# Mutating a minibinder against a bacterial BrnT family toxin

The starting design was a 94-residue minibinder that laid its fourth helix across the strands of a bacterial BrnT family toxin.

Target sequence: MANAVFADSAFTHGYREEDFYELLAGRYLKDRSRRGFEAVYELLGRNFAGDYLHIVYRVLPDARVRVFHMARMTDTQKRLYQKRLQR

Starting binder sequence: MTTLELMRRALEESRRLSAEELERVARELIERGRRDPSLSPEARRFLDRLERAVRSSAPAKPDFSEEVRRDSKRDQIDLAYIMVRAKEERARRR

Predicted starting complex, target first:
Amino acid sequence: MANAVFADSAFTHGYREEDFYELLAGRYLKDRSRRGFEAVYELLGRNFAGDYLHIVYRVLPDARVRVFHMARMTDTQKRLYQKRLQR
Amino acid sequence: MTTLELMRRALEESRRLSAEELERVARELIERGRRDPSLSPEARRFLDRLERAVRSSAPAKPDFSEEVRRDSKRDQIDLAYIMVRAKEERARRR
């Protein structure tokens, strides 16, 4: 958790490193989005400001998390998040 | 131009490119670096591993949005640039 690195593309949608850690501190959904040549995971959660965030990262061969996308959820993702975590 | 200079320029132009275009650029840059005799053996070996990772096929499945795909492919070029640069710096210090 504390060993994440952030690609430049992670910051191009208005979010910062702190948003990633804030999301992890709350309730979130995690899913493995790709198999094959790399492990890629998606997170759906909220930062402390209450924004609904979609975060995508890959796991490097040395086990470091490399976050490459942080943006607001789509409407479909938000509905899934609310259904699963708000009952 | 050197492989590193080409990678950096591709990153500068990446905002204009679709995910599919970025994928082609990434593959070309990785292949060029693999064959570049001016790079250290360590840098070329890293690019061999990266090329195999990029070439792996995945089954058809719900895919990422264009925005996420662009970010992922740009990150592959960025990772290649960062790692090759670090290995070249290490080779010079030996």

Along that helix, binder E67 and D71 hydrogen-bonded to target H13, while binder D75 formed salt bridges with target R58 and R66. Binder F64, in the preceding loop, rested against target S33, V40 and E42, and helix 3 leaned on target F37. All structures and outcomes here were computed rather than measured, and real binding may differ.

Each round mutated the running best binder, which was replaced only when a variant outranked it.

1. L79D likely disfavored complex formation. The helix 4 leucine had only grazed target L60 and R66, yet the aspartate variant could not be placed reliably. Aspartate's poor helix-forming tendency may have outweighed any attraction to the arginine.

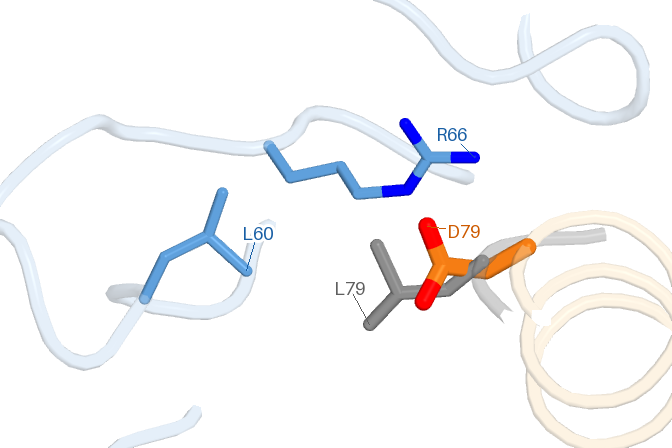
L79D near target L60 and R66, with the old side chain gray, the new one orange and target residues blue. Here and below, any dashes link polar atoms that lie close in one sampled model; some don't hold up in repeat predictions, and the text doesn't count them.

2. E67S gave a worse predicted binder. The helix 4 glutamate had hydrogen-bonded to target H13 and lain against target H69. No dependable pose emerged with serine, which was probably too short to reach these histidines.

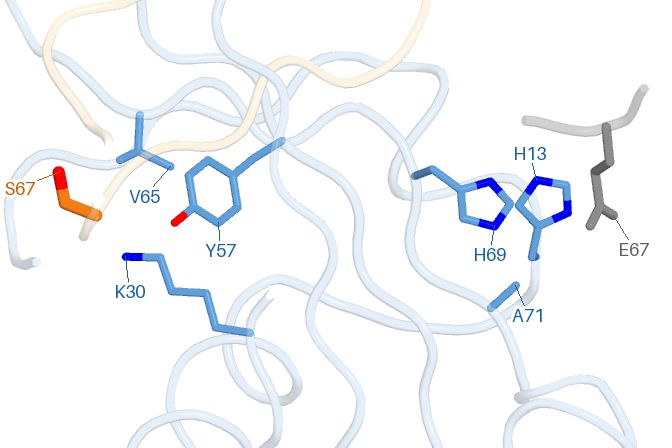
E67S overlaid on the earlier pose, with target H13 and H69.

3. With A53R, S56T and F64P, predicted binding went down. Binder A53 and S56 had touched target F37, and binder F64 had covered target S33, V40 and E42. The pose became uncertain, perhaps through loss of the aromatic ring, although the three mutations could not be separated.

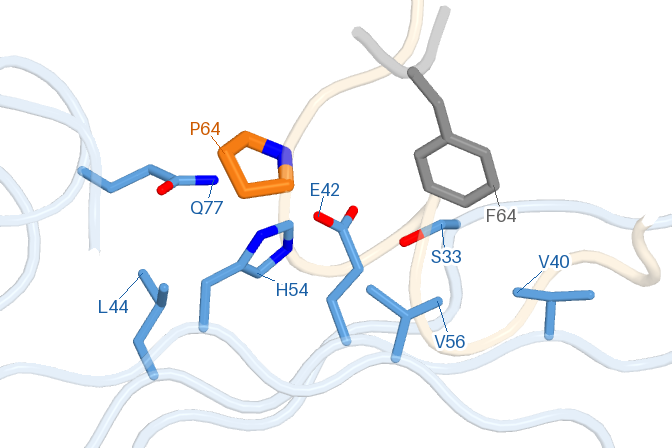
F64P overlaid on the earlier pose, with target S33, V40 and E42.

4. The D71P variant was predicted to perform worse than the running best. The aspartate had hydrogen-bonded to target H13 and H69. Proline offered no equivalent and probably distorted helix 4, which could explain why no clear pose was found.

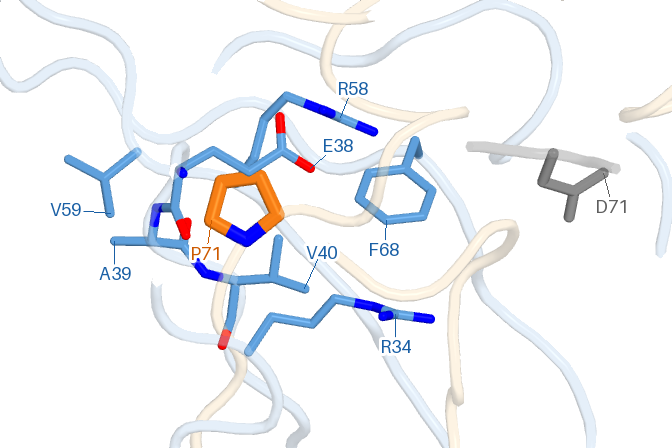
D71P overlaid on the earlier pose, with target V40, R58 and F68.

5. For V68M, the computed outcome was negative for binding. The helix 4 valine had sat against target H69, and the variant had no well-defined placement. The longer methionine may have fitted this spot poorly.

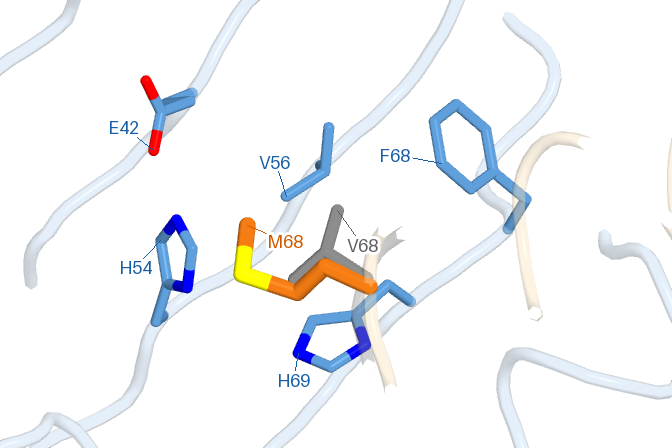
V68M overlaid on the earlier pose, with target V56, F68 and H69.

6. D78E likely favored complex formation. Like aspartate, glutamate at this helix 4 position formed a salt bridge with target R66 and lay near the like charge of target D8. Its extra methylene apparently also let it pack against that aspartate and hydrogen-bond to its backbone. D78E was carried forward.

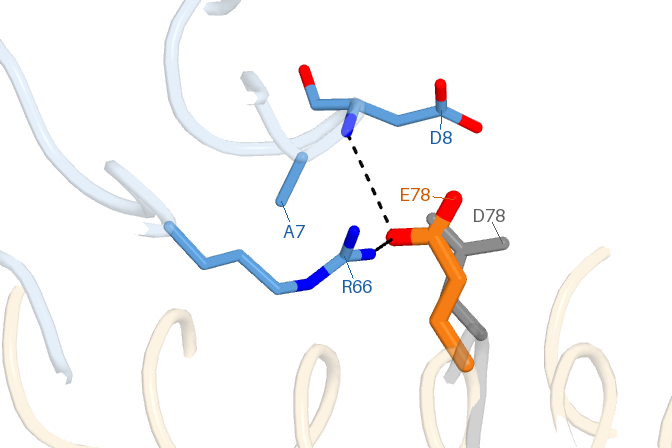
D78E with target A7, D8 and R66.

7. V68P, D71S and Q76R gave a far worse predicted binder. In helix 4, V68 had touched target H69, D71 had bonded to target H13 and H69, and Q76 had brushed target E38 and R58. No reliable pose remained. A helix-breaking proline, lost hydrogen bonds or added positive charge near target R58 could each have contributed.

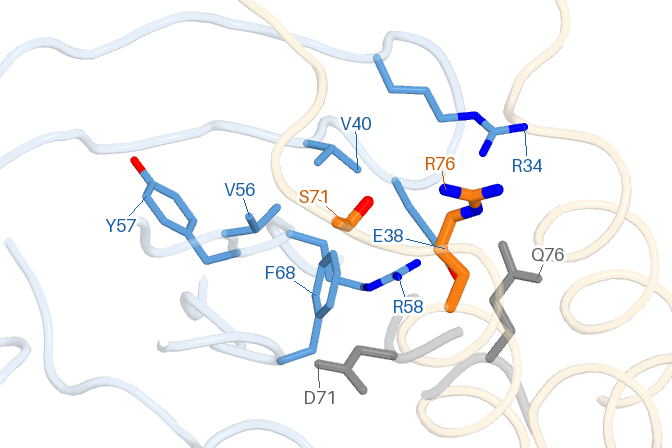
D71S and Q76R overlaid on the earlier pose, with target E38, R58 and F68.

8. With V54Y, K61Y and V68N, expected binding went down sharply. Binder V54, in helix 3, had made no lasting contact, but loop residue K61 had formed salt bridges with target D31 and E42. The variant, whose placement was unresolved, lacked both that charge and the valine against target H69. Either loss might have mattered.

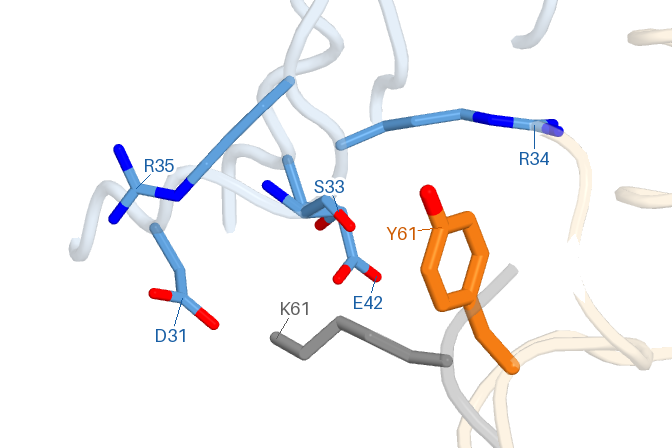
K61Y overlaid on the earlier pose, with target D31 and E42.

9. The P59R variant was modelled as performing far worse than the running best. This helix 3 proline had no consistent partner on the target, so the contacts did not explain why the pose became unreliable.

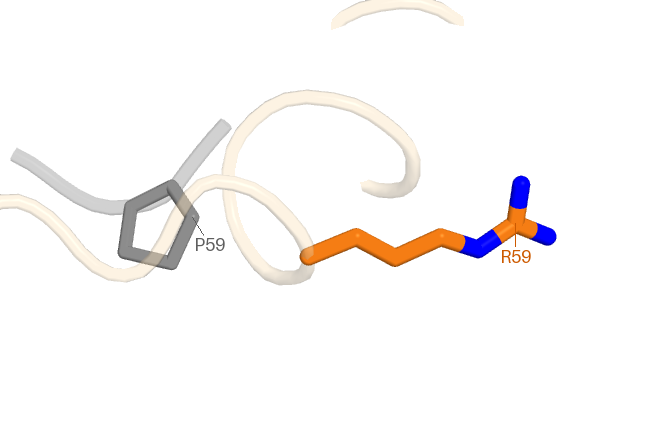
P59R overlaid on the earlier pose, with no target residue close enough to draw.

10. For I82L, the computed outcome was strongly positive for binding. Both side chains only skimmed target R66, although binder V68 gained a contact with target V56. Direct contacts hardly explained so large an effect; leucine, lacking isoleucine's branch near the backbone, may have steadied helix 4. I82L joined D78E in the running best.

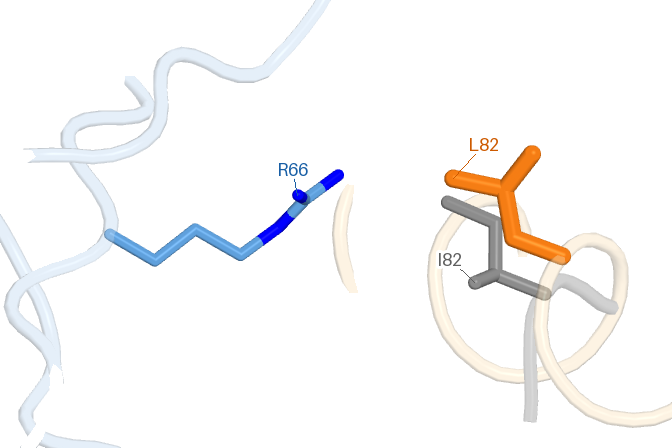
I82L with target R66.

11. R49L, R69K and D71N likely disfavored complex formation strongly. Binder R49, in helix 3, had rested on target F37 and P61, while R69, in helix 4, had no persistent contact. D71N removed the charge facing target H13 and H69. The pose became doubtful, but no single mutation could be blamed.

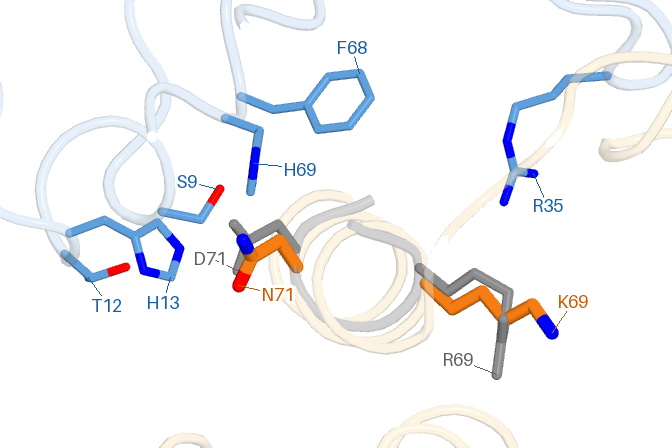
D71N and R69K overlaid on the earlier pose, with target S9, H13 and H69.

12. F64M, R69E and D71E gave a much worse predicted binder. They removed the ring lying on target S33, V40, E42 and V56, reversed a charge in helix 4, and lengthened the acid bonded to target H13 and H69. Any of these might have accounted for the lack of a settled pose.

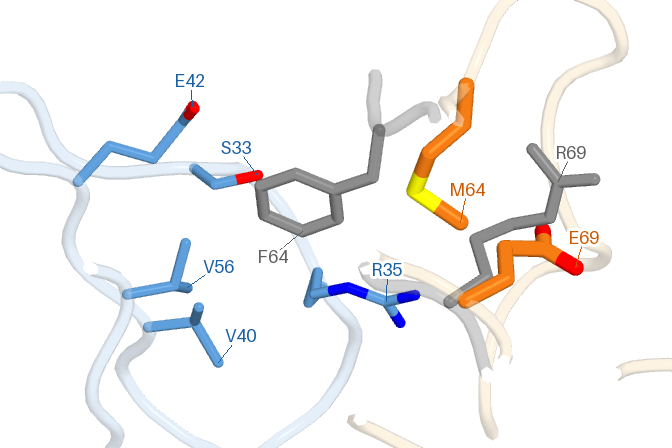
F64M and R69E overlaid on the earlier pose, with target S33, V40, E42 and V56.

13. With S72L, modelled binding went down. Leucine kept this helix 4 position against target F68 but lost the hydrogen bonds to target R58, suggesting that a small polar residue suited the site. Binder R49, V68 and D75 also lost contact with target F37, V56 and A7, respectively, although binder D71 gained packing against target H69.

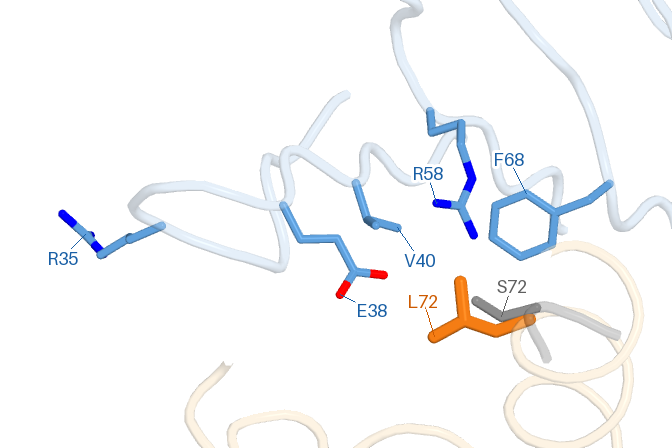
S72L with target R58 and F68.

14. P59R, now in the design carrying I82L, was predicted to perform worse than the running best. Neither proline nor arginine engaged the target steadily, but binder R49 and V68 lost contact with target F37 and V56, respectively. The effect was probably indirect, perhaps arising from a change in backbone shape.

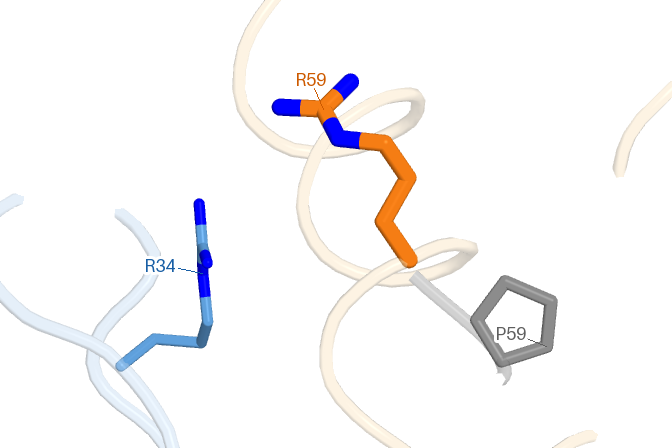
P59R with target R34, the old binder overlaid on the new pose.

15. For F64W, Q76H and L79M together, the computed outcome was positive for binding. Tryptophan stayed against target V40 and E42 and, having a ring NH, could hydrogen-bond to the latter, although contacts with target S33 and V56 were lost. Where glutamine had only brushed target R58, histidine hydrogen-bonded to it and to target E38. Methionine extended leucine's packing from target R66 to R58 as well. All three were carried forward, their separate contributions unknown.

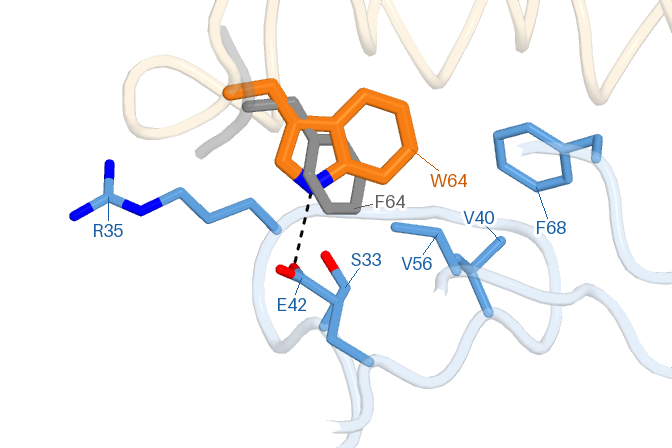
F64W with target S33, V40, E42 and V56.

16. D71F likely disfavored complex formation by a wide margin. Aspartate had touched target S9 and bonded to target H13 and H69. The variant had no trustworthy pose, presumably because a bulky nonpolar ring could not satisfy this polar site.

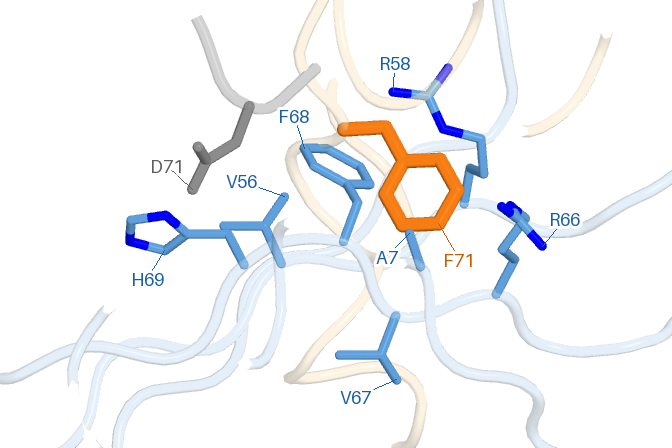
D71F overlaid on the earlier pose, with target F68 and H69.

17. E78D gave a far worse predicted binder. Glutamate had packed against target A7 and D8, bonded to the latter's backbone and paired with target R66. Restoring aspartate kept the charge but left the pose uncertain, suggesting, as in round 6, that reach mattered.

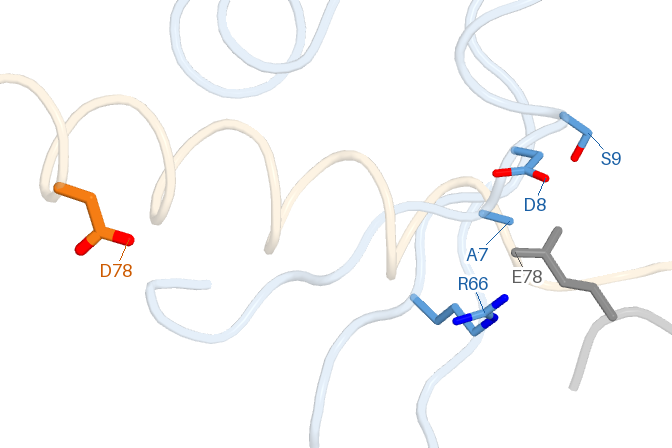
E78D overlaid on the earlier pose, with target A7, D8 and R66.

18. With R49W, predicted binding fell steeply. Arginine had lain against target P61, whereas tryptophan met target F37 and the binder shifted. Binder D71 lost its hydrogen bond to target H13, and binder A53 and E78 left target E38 and A7, respectively. Accommodating the large ring apparently disturbed distant contacts.

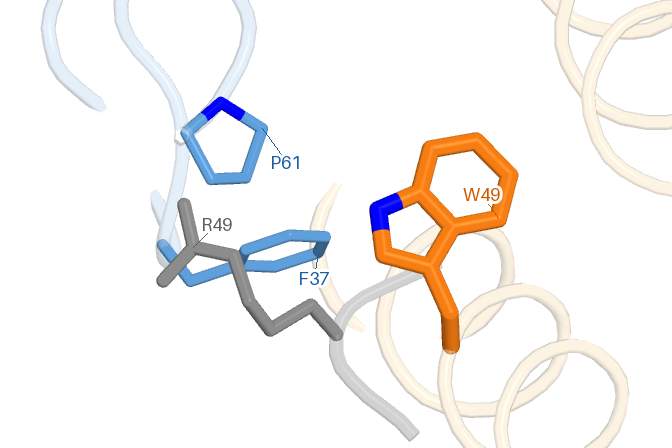
R49W with target F37 and P61.

19. The H76N variant was expected to perform worse than the running best. Asparagine lost histidine's hydrogen bonds to target E38 and R58 and scarcely reached the arginine. Helix 3 also lost contacts, although binder K61 gained a salt bridge with target E42. This suggested that histidine had contributed in round 15.

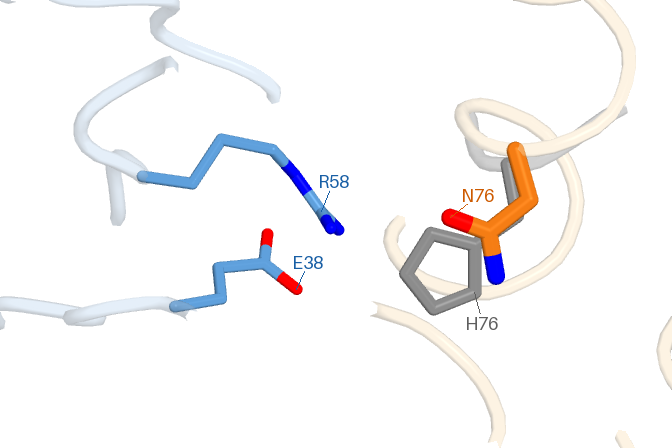
H76N with target E38 and R58.

The best design overall came from round 15 and carried F64W, Q76H, D78E, L79M and I82L. Its interface was modelled with confidence, and its predicted binding was far better than the starting design's.

Final binder sequence: MTTLELMRRALEESRRLSAEELERVARELIERGRRDPSLSPEARRFLDRLERAVRSSAPAKPDWSEEVRRDSKRDHIEMAYLMVRAKEERARRR

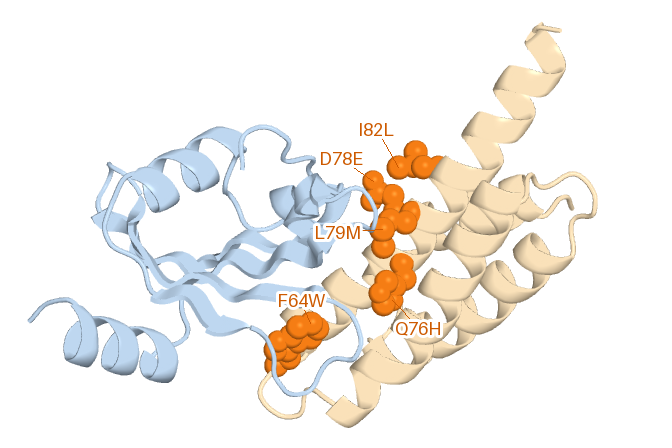
The final complex, with the target pale blue, the binder pale orange and side chains that differ from the start as orange spheres.

Against this target, the predictions favored an interface carried by helix 4, with acids of suitable length: binder E67 and D71 at target H13 and H69, binder D75 at target R58 and R66, and binder E78 spanning target R66 and the D8 backbone. Around target R58, they favored a small polar serine at binder position 72 and histidine at 76. Leucine was preferred to isoleucine at 82, and valine to methionine at 68. Binder W64 and M79 supplied aromatic and flexible nonpolar packing, although neither was tested alone. The predictions argued against proline or phenylalanine at binder position 71, shorter side chains at 67 and 78, aspartate at 79, tryptophan at 49, and arginine in place of P59.